# Single replacements in a nanobody against an Actinokineospora SH3b domain

The target was an SH3b domain-containing protein from Actinokineospora.

Target sequence: MSFRRTTTALVAGALSVAAAITTAPTASAGTVHEICADSLYVRTQPAGVIIGTLFRGEHFELSRYSEKGWAEGYAMGHVNQRGWVQGGWFC

Starting nanobody, numbered sequentially rather than by an antibody scheme: QVQLQESGGGLVQPGGSLRLSCAASGSTSSINDMGWYRQAPGKQREQVATIDDDGNTAYADSVKGRFTISRDNAKNTVYLQMNSLKPEDTAVYYCNAVSNLRGSGQQSSWGQGTQVTVSS

Predicted starting complex, target first:
């Protein structure tokens, strides 16, 4: 996770510096998983405020797991935003 | 099913402390996380603090540094230590448990609530 050298140089007339455009650390597009729980709460952080509920057949684009078994990602269904779900409910 | 029983509410002066307890009974092995919510008259219920089996905690910004949630796994009980209480903390405090139901998904259980009043 060490993209610490964000150099915002003035690049007037520069040649092939196009590579600098992709500056955000690209969290790889995560794998989209289907929800196989009848209901699964989406939280603001592990064990956090319930944002809403995903239902069976809806989707979650997984970005990462925490050390303690919560999945961070993008909810796609009755909730459509980034959040956290308890691990173990994907199929 | 999970049943929840709150205790420890009461009347306290500003700057004082209270400790709330919530004992869970029934299908307690299904509990994923427990926590405290509160509702003041005329306001929506808001999260105060939550804790899961792995020690993840979350707090409302308005209580950080003043309130501490903890859990006694042997007694299936969660506690809310409330310090430096302010009149704005006056509310009914509800215990909540989120349970994992095998093959089904997640479900909430709620206690009946305990009144906390902070007034001089």
């Amino acid at each position: 996770m060490s993209f610490r050298r964000t150099t915002t140089a003035l690049v007037a007339g520069a040649l092939s510096v196009a590579a600098a455009i992709t500056t955000a650390p690209t969290a790889s597009a995560g794998t989209v998983h289907e929800i196989c729980a009848d209901s699964l709460y989406v939280r603001t952080q592990p064990a956090g405020v319930i944002i809403g509920t995903l239902f069976r057949g809806e989707h979650f684009e997984l970005s990462r797991y925490s050390e303690k078994g919560w999945a961070e990602g993008y909810a796609m269904g009755h909730v459509n935003q980034r959040g956290w779900v308890q691990g173990g409910w994907f199929c | 099913q999970v049943q929840l029983q709150e205790s420890g509410g009461g009347l306290v002066q500003p700057g004082g402390s209270l400790r709330l307890s919530c004992a869970a009974s029934g299908s307690t092995s299904s509990i994923n996380d427990m926590g405290w919510y509160r509702q003041a008259p005329g306001k929506q219920r808001e999260q105060v603090a939550t804790i899961d089996d792995d020690g993840n905690t979350a707090y409302a910004d308005s209580v950080k540094g003043r309130f501490t949630i903890s859990r006694d796994n042997a007694k299936n009980t969660v506690y809310l230590q409330m310090n430096s209480l302010k009149p704005e903390d006056t509310a009914v405090y509800y215990c909540n448990a989120v349970s994992n139901l095998r093959g089904s998904g997640q479900q909430s259980s709620w206690g009946q609530g305990t009144q906390v009043t902070v007034s001089s």

None of these binders was made or assayed, and all structures and binding effects are computed predictions.

## CDR3 beside target Tyr41

The first variant carried S108E in CDR3, where the serine had hydrogen-bonded to target Tyr41 through both backbone and side chain. The replacement was expected to improve binding. Glu108 kept the backbone bond and packed against target Tyr41 and Ile50, while binder Asn100 and Gln106 gained hydrogen bonds to target Gln86. The longer side chain probably covered nonpolar surface that serine could not reach. This variant became the baseline.

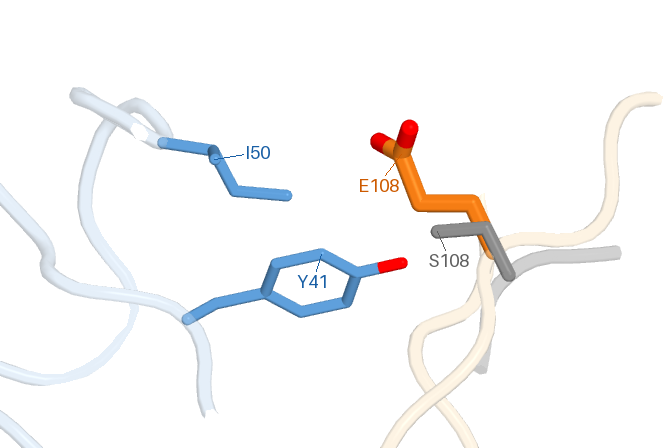
S108E beside target Tyr41 and Ile50, with the old side chain in gray, the new one in orange and target residues in blue. Only one of the repeated predictions is pictured each time, with dashes for its possible hydrogen bonds; the text follows the consensus of the predictions, so the two can differ.

Binding was next evaluated for Q107L, at a neighboring glutamine that only grazed target Tyr41. The replacement neither helped nor hurt predicted binding. Leucine made equally marginal contact, so its hydrophobicity apparently had little to act on. Gln107 was retained.

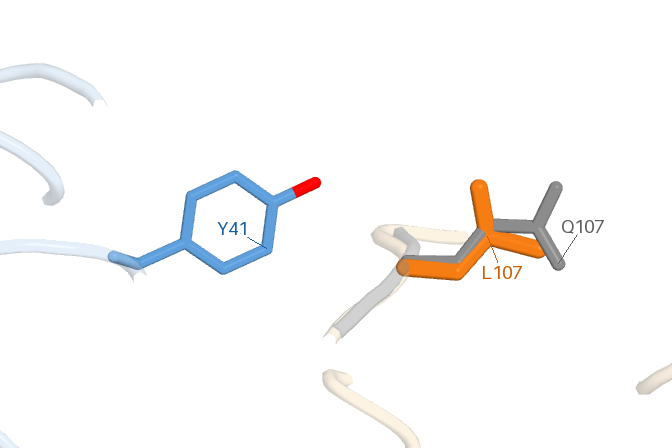
Q107L near target Tyr41.

## CDR2 and the target loop around Ala47

T50I replaced a CDR2 threonine that hydrogen-bonded to the backbone of target Ala47. The computed result was a loss relative to the baseline. Ile50 of the binder packed against target Gln45 and Ala47, and framework Gln47 picked up contact with target Gly48, but binder Ala58 lost its contact with Gln45. Isoleucine shares the branched shape of threonine but has no hydroxyl, and the added packing seemingly did not repay the missing hydrogen bond.

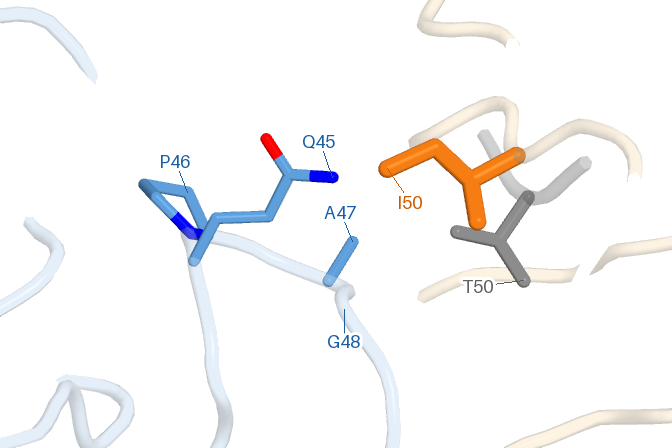
T50I with target Gln45, Pro46, Ala47 and Gly48.

D52Y altered a nearby aspartate that hydrogen-bonded to target Trp70. This variant was predicted to bind much more weakly. Tyr52 packed against target Ala47 and Trp70 without the hydrogen bond. Binder Gln47 gained a bond to the Ala47 backbone, while binder Asp33 lost its packing on that residue. A short carboxylate is a good acceptor for a tryptophan NH, and the bulky ring probably both removed this pairing and disturbed its neighbors.

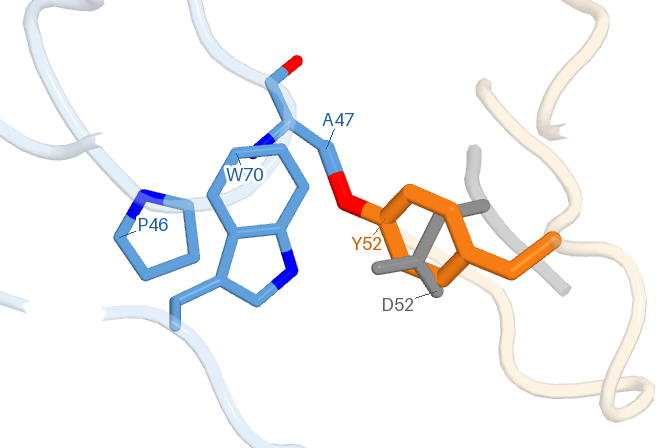
D52Y with target Pro46, Ala47 and Trp70.

T50L returned to the binder threonine that bonded to the target Ala47 backbone. It was expected to weaken binding greatly. Leu50 lay against target Gly48 and made no hydrogen bond. Both nonpolar replacements thus pointed to a need for the hydroxyl, and leucine may have fared worse than isoleucine because it also gave up branching next to the backbone. None of these CDR2 replacements was carried forward.

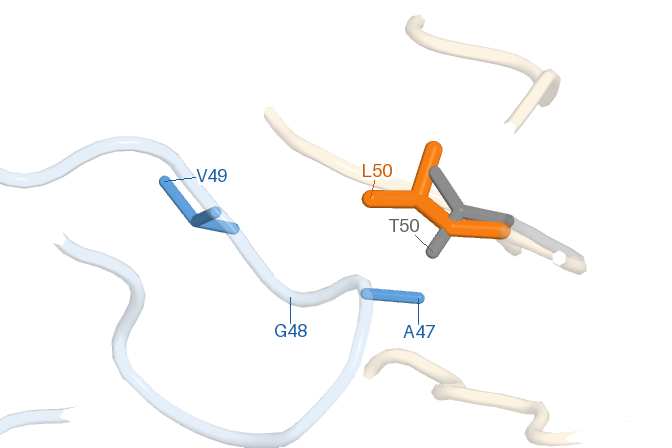
T50L with target Ala47, Gly48 and Val49.

## CDR3 along target residues 37 to 41

Binding was evaluated for E108M, at the glutamate that packed against target Tyr41 and Ile50 and made a backbone hydrogen bond to Tyr41. Predicted binding was essentially unchanged. Met108 preserved the packing, although the backbone bond was no longer seen. That an uncharged side chain of similar length served equally well suggested that reach mattered more than charge. Glu108 stayed in the baseline.

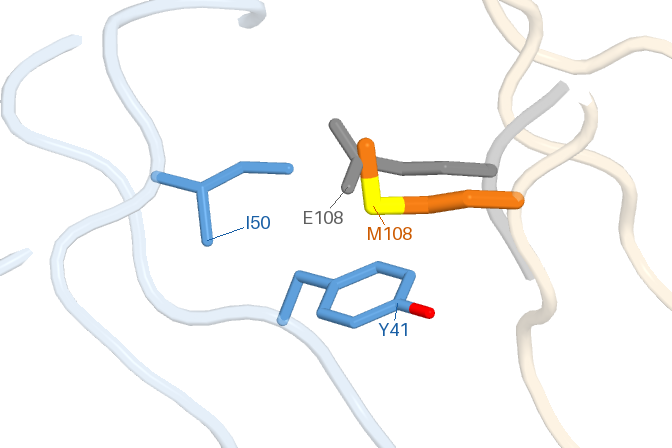
E108M beside target Tyr41 and Ile50.

V98D replaced a valine near the start of CDR3 that also packed against target Tyr41. The computed result was a large loss relative to the baseline. The variant could not be placed reliably on the target, so its contacts could not be read. A plausible cause was the cost of stripping water from a carboxylate at a site suited to a small nonpolar group. Val98 was kept.

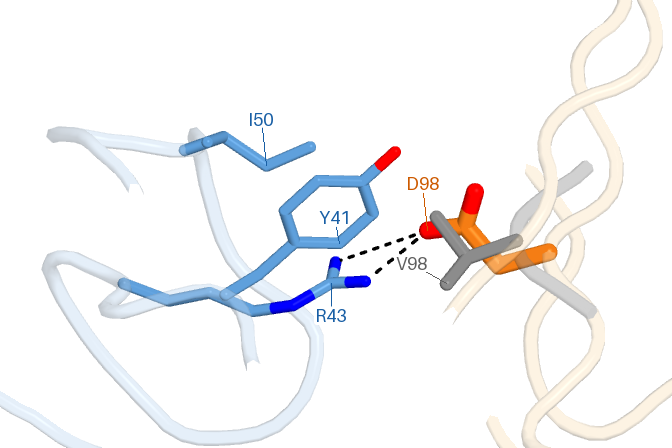
V98D with target Tyr41, Arg43 and Ile50.

N100Y changed an asparagine that hydrogen-bonded to target Gln86 and packed against Trp89. The variant was predicted to bind much more strongly. Tyr100 packed against target Ala37 and Trp89 and hydrogen-bonded to both the backbone and the side chain of Asp38, giving up the bond to Gln86. The ring likely filled more of this surface while bringing a hydroxyl within range of polar partners.

The surrounding hydrogen bonds also shifted. The backbone of binder Gly103 bonded to target Asp38, and that of Ser104 moved from Asp38 to Ser39. Binder Asn56 gained a bond to the target Lys68 backbone, while Asp54 lost its bond to Lys68 and Asn32 its bond to Gln86. The effect may therefore have extended beyond the tyrosine's own contacts. This variant, carrying S108E and N100Y, became the baseline.

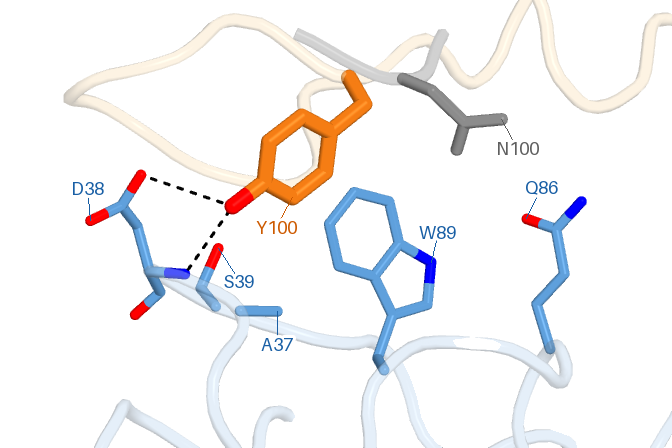
N100Y with target Ala37, Asp38, Ser39, Gln86 and Trp89.

S104E altered the serine whose backbone now hydrogen-bonded to target Ser39. It was expected to leave binding as it was. Glu104 made the same bond, consistent with a position that contributed through its main chain and depended little on its side chain. The baseline kept serine.

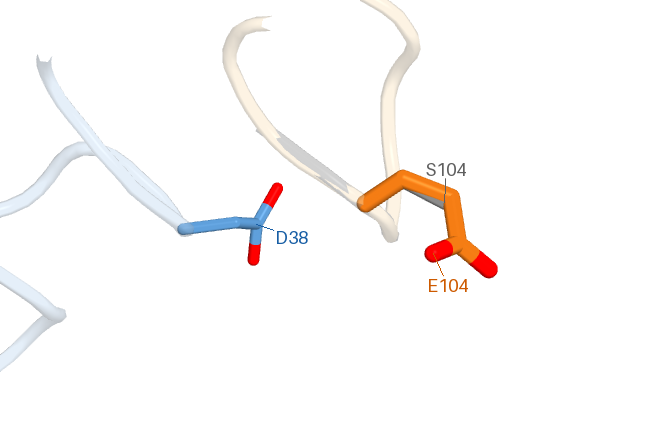
S104E near target Asp38.

Binding was then evaluated for Q106L. The backbone of this glutamine hydrogen-bonded to target Ser39 and Tyr41, while its side chain bonded to the Tyr41 backbone and to Gln86, and the residue packed against Leu40 and Tyr41. The replacement severely hurt predicted binding, and no dependable binding arrangement emerged. Leucine can pack, but it cannot donate and accept hydrogen bonds as an amide does. The glutamine side chain, which was retained, probably anchored this stretch of CDR3 against the target strand.

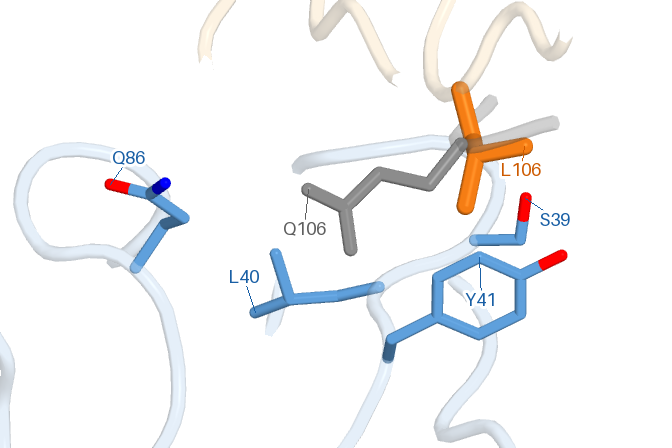
Q106L with target Ser39, Leu40, Tyr41 and Gln86.

R102Y replaced a CDR3 arginine that made only glancing contact with target Asp38. The computed result was parity with the baseline. Tyr102 merely brushed target Asp38 and Trp89. Despite its opposite charge, the arginine had apparently gained little from Asp38, and the ring found no substantial packing. The replacement was not adopted.

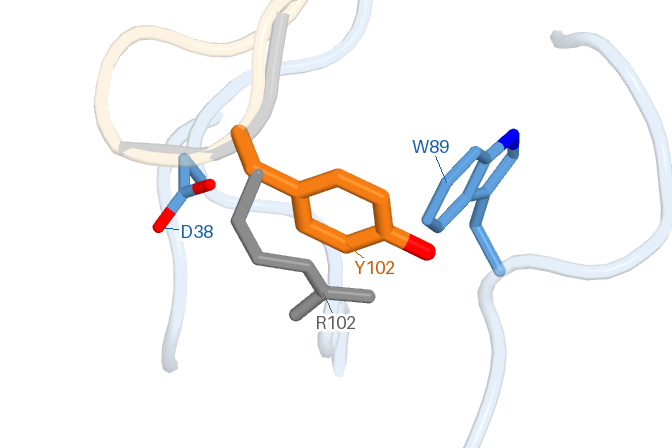
R102Y near target Asp38 and Trp89.

E108D shortened the glutamate that packed against target Tyr41 and Ile50 by one methylene group. The variant was predicted to bind far less well. Asp108 made a backbone hydrogen bond to Tyr41 but lost the packing. Binder Tyr100 also lost its contact with target Ala37 and its bond to the Asp38 backbone. New hydrogen bonds from binder Asn32 and Tyr100 to target Gln86, and new packing of Thr50 on Ala47, did not compensate.

Taken with serine and methionine, this result suggested that position 108 needed length, and aspartate may also have held its charge too close to nonpolar surface. Glu108 was retained.

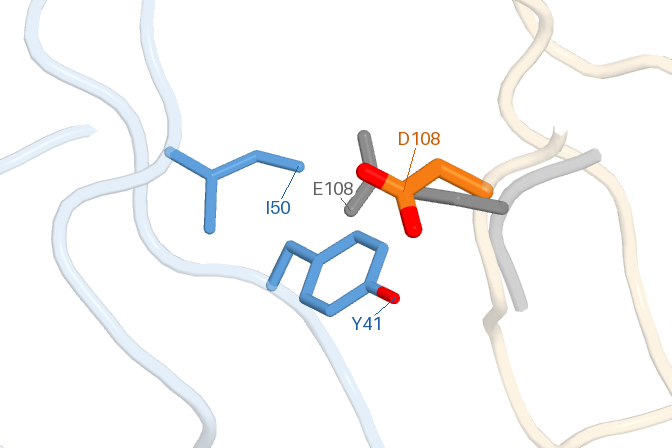
E108D beside target Tyr41 and Ile50.

## Contacts near target Arg43, Lys68 and Asp38

D33S replaced the CDR1 aspartate that formed a salt bridge with target Arg43 and packed against Ala47. It was expected to weaken binding sharply. The modelled complex was too uncertain for contacts to be assigned. Serine is shorter and uncharged, so loss of the ion pair was the likeliest cause, and Asp33 was kept.

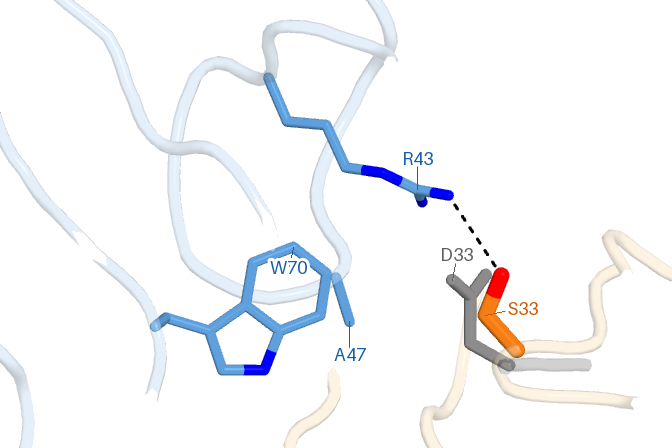
D33S with target Arg43, Ala47 and Trp70.

Binding was evaluated for N56G in CDR2, where the asparagine packed against target Pro46 and Lys68 and hydrogen-bonded to the Lys68 backbone. The replacement hurt predicted binding. Gly56 had no persistent contact with the target, although the backbones of binder Asp54 and Glu108 regained bonds to target Lys68 and Tyr41, respectively. Removing the side chain probably cost both packing and polar contact, and may have loosened the loop. Asn56 remained.

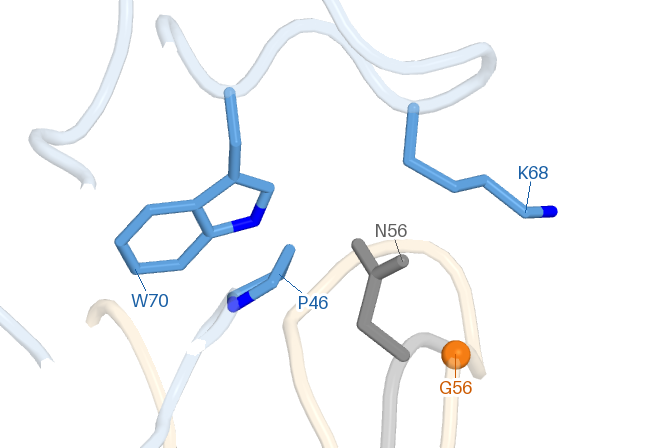
N56G with target Pro46, Lys68 and Trp70.

R102K exchanged the CDR3 arginine at the fringe of target Asp38 for another basic residue. The computed result matched the baseline, which was left unchanged. Lys102 was just as peripheral. The similar results for arginine, lysine and tyrosine suggested that neither charge nor shape mattered much here.

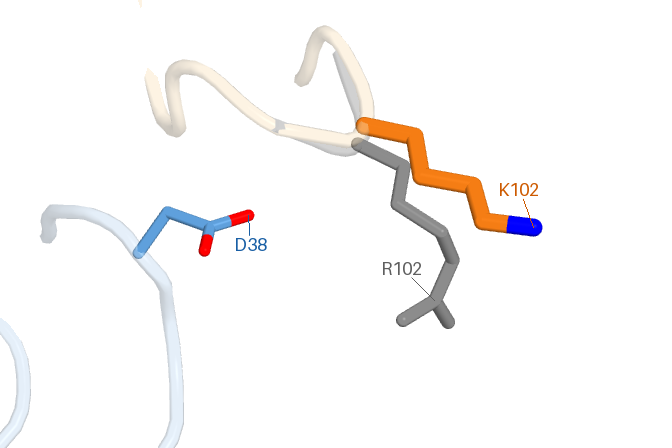
R102K near target Asp38.

L101F changed a CDR3 leucine that scarcely reached target Asp38. The variant was predicted to bind about as well as the baseline and was not adopted. Phe101 likewise made almost no contact. Although adjacent to Tyr100 in sequence, this position seemed to offer a ring no target surface to lie on.

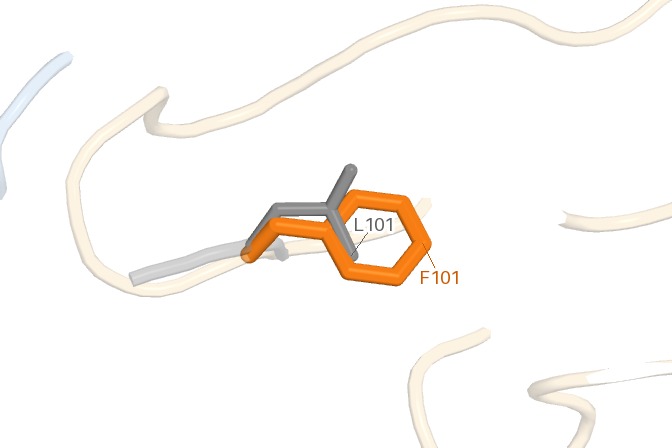
L101F, with no target residue close enough to be drawn.

## The resulting interface

The best design overall combined S108E and N100Y. It was predicted to bind far better than the starting nanobody, and its interface was modelled with confidence.

Final sequence: QVQLQESGGGLVQPGGSLRLSCAASGSTSSINDMGWYRQAPGKQREQVATIDDDGNTAYADSVKGRFTISRDNAKNTVYLQMNSLKPEDTAVYYCNAVSYLRGSGQQESWGQGTQVTVSS

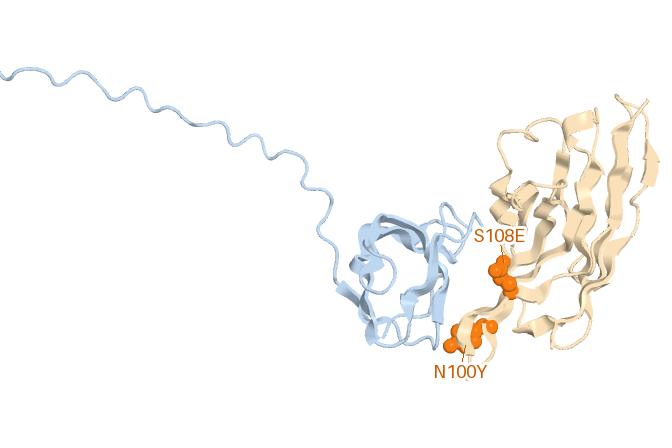
The whole final complex, with the target in pale blue, the binder in pale orange and the side chains changed by S108E and N100Y as orange spheres.

The predictions favored a CDR3 that ran along target residues 37 to 41 with side chains matched to each site. These were a tyrosine at binder position 100 for Ala37, Asp38 and Trp89, and a glutamine at 106 for the strand and Gln86. Around target Tyr41, they favored the nonpolar valine at 98 and a long side chain at 108, either glutamate or methionine, that also reached Ile50.

In CDR1 and CDR2, they favored compact polar residues with specific partners on the target: Asp33 for Arg43, Thr50 for the Ala47 backbone, Asp52 for Trp70 and Asn56 for the Lys68 backbone. Binder positions 101, 102, 104 and 107 tolerated the replacements tried but gained nothing from them.

The predictions argued against trading the side-chain hydrogen bonds at 50, 52 or 106 for hydrophobic bulk, removing the charge at 33 or the side chain at 56, and placing a short carboxylate beside target Tyr41 at 98 or 108.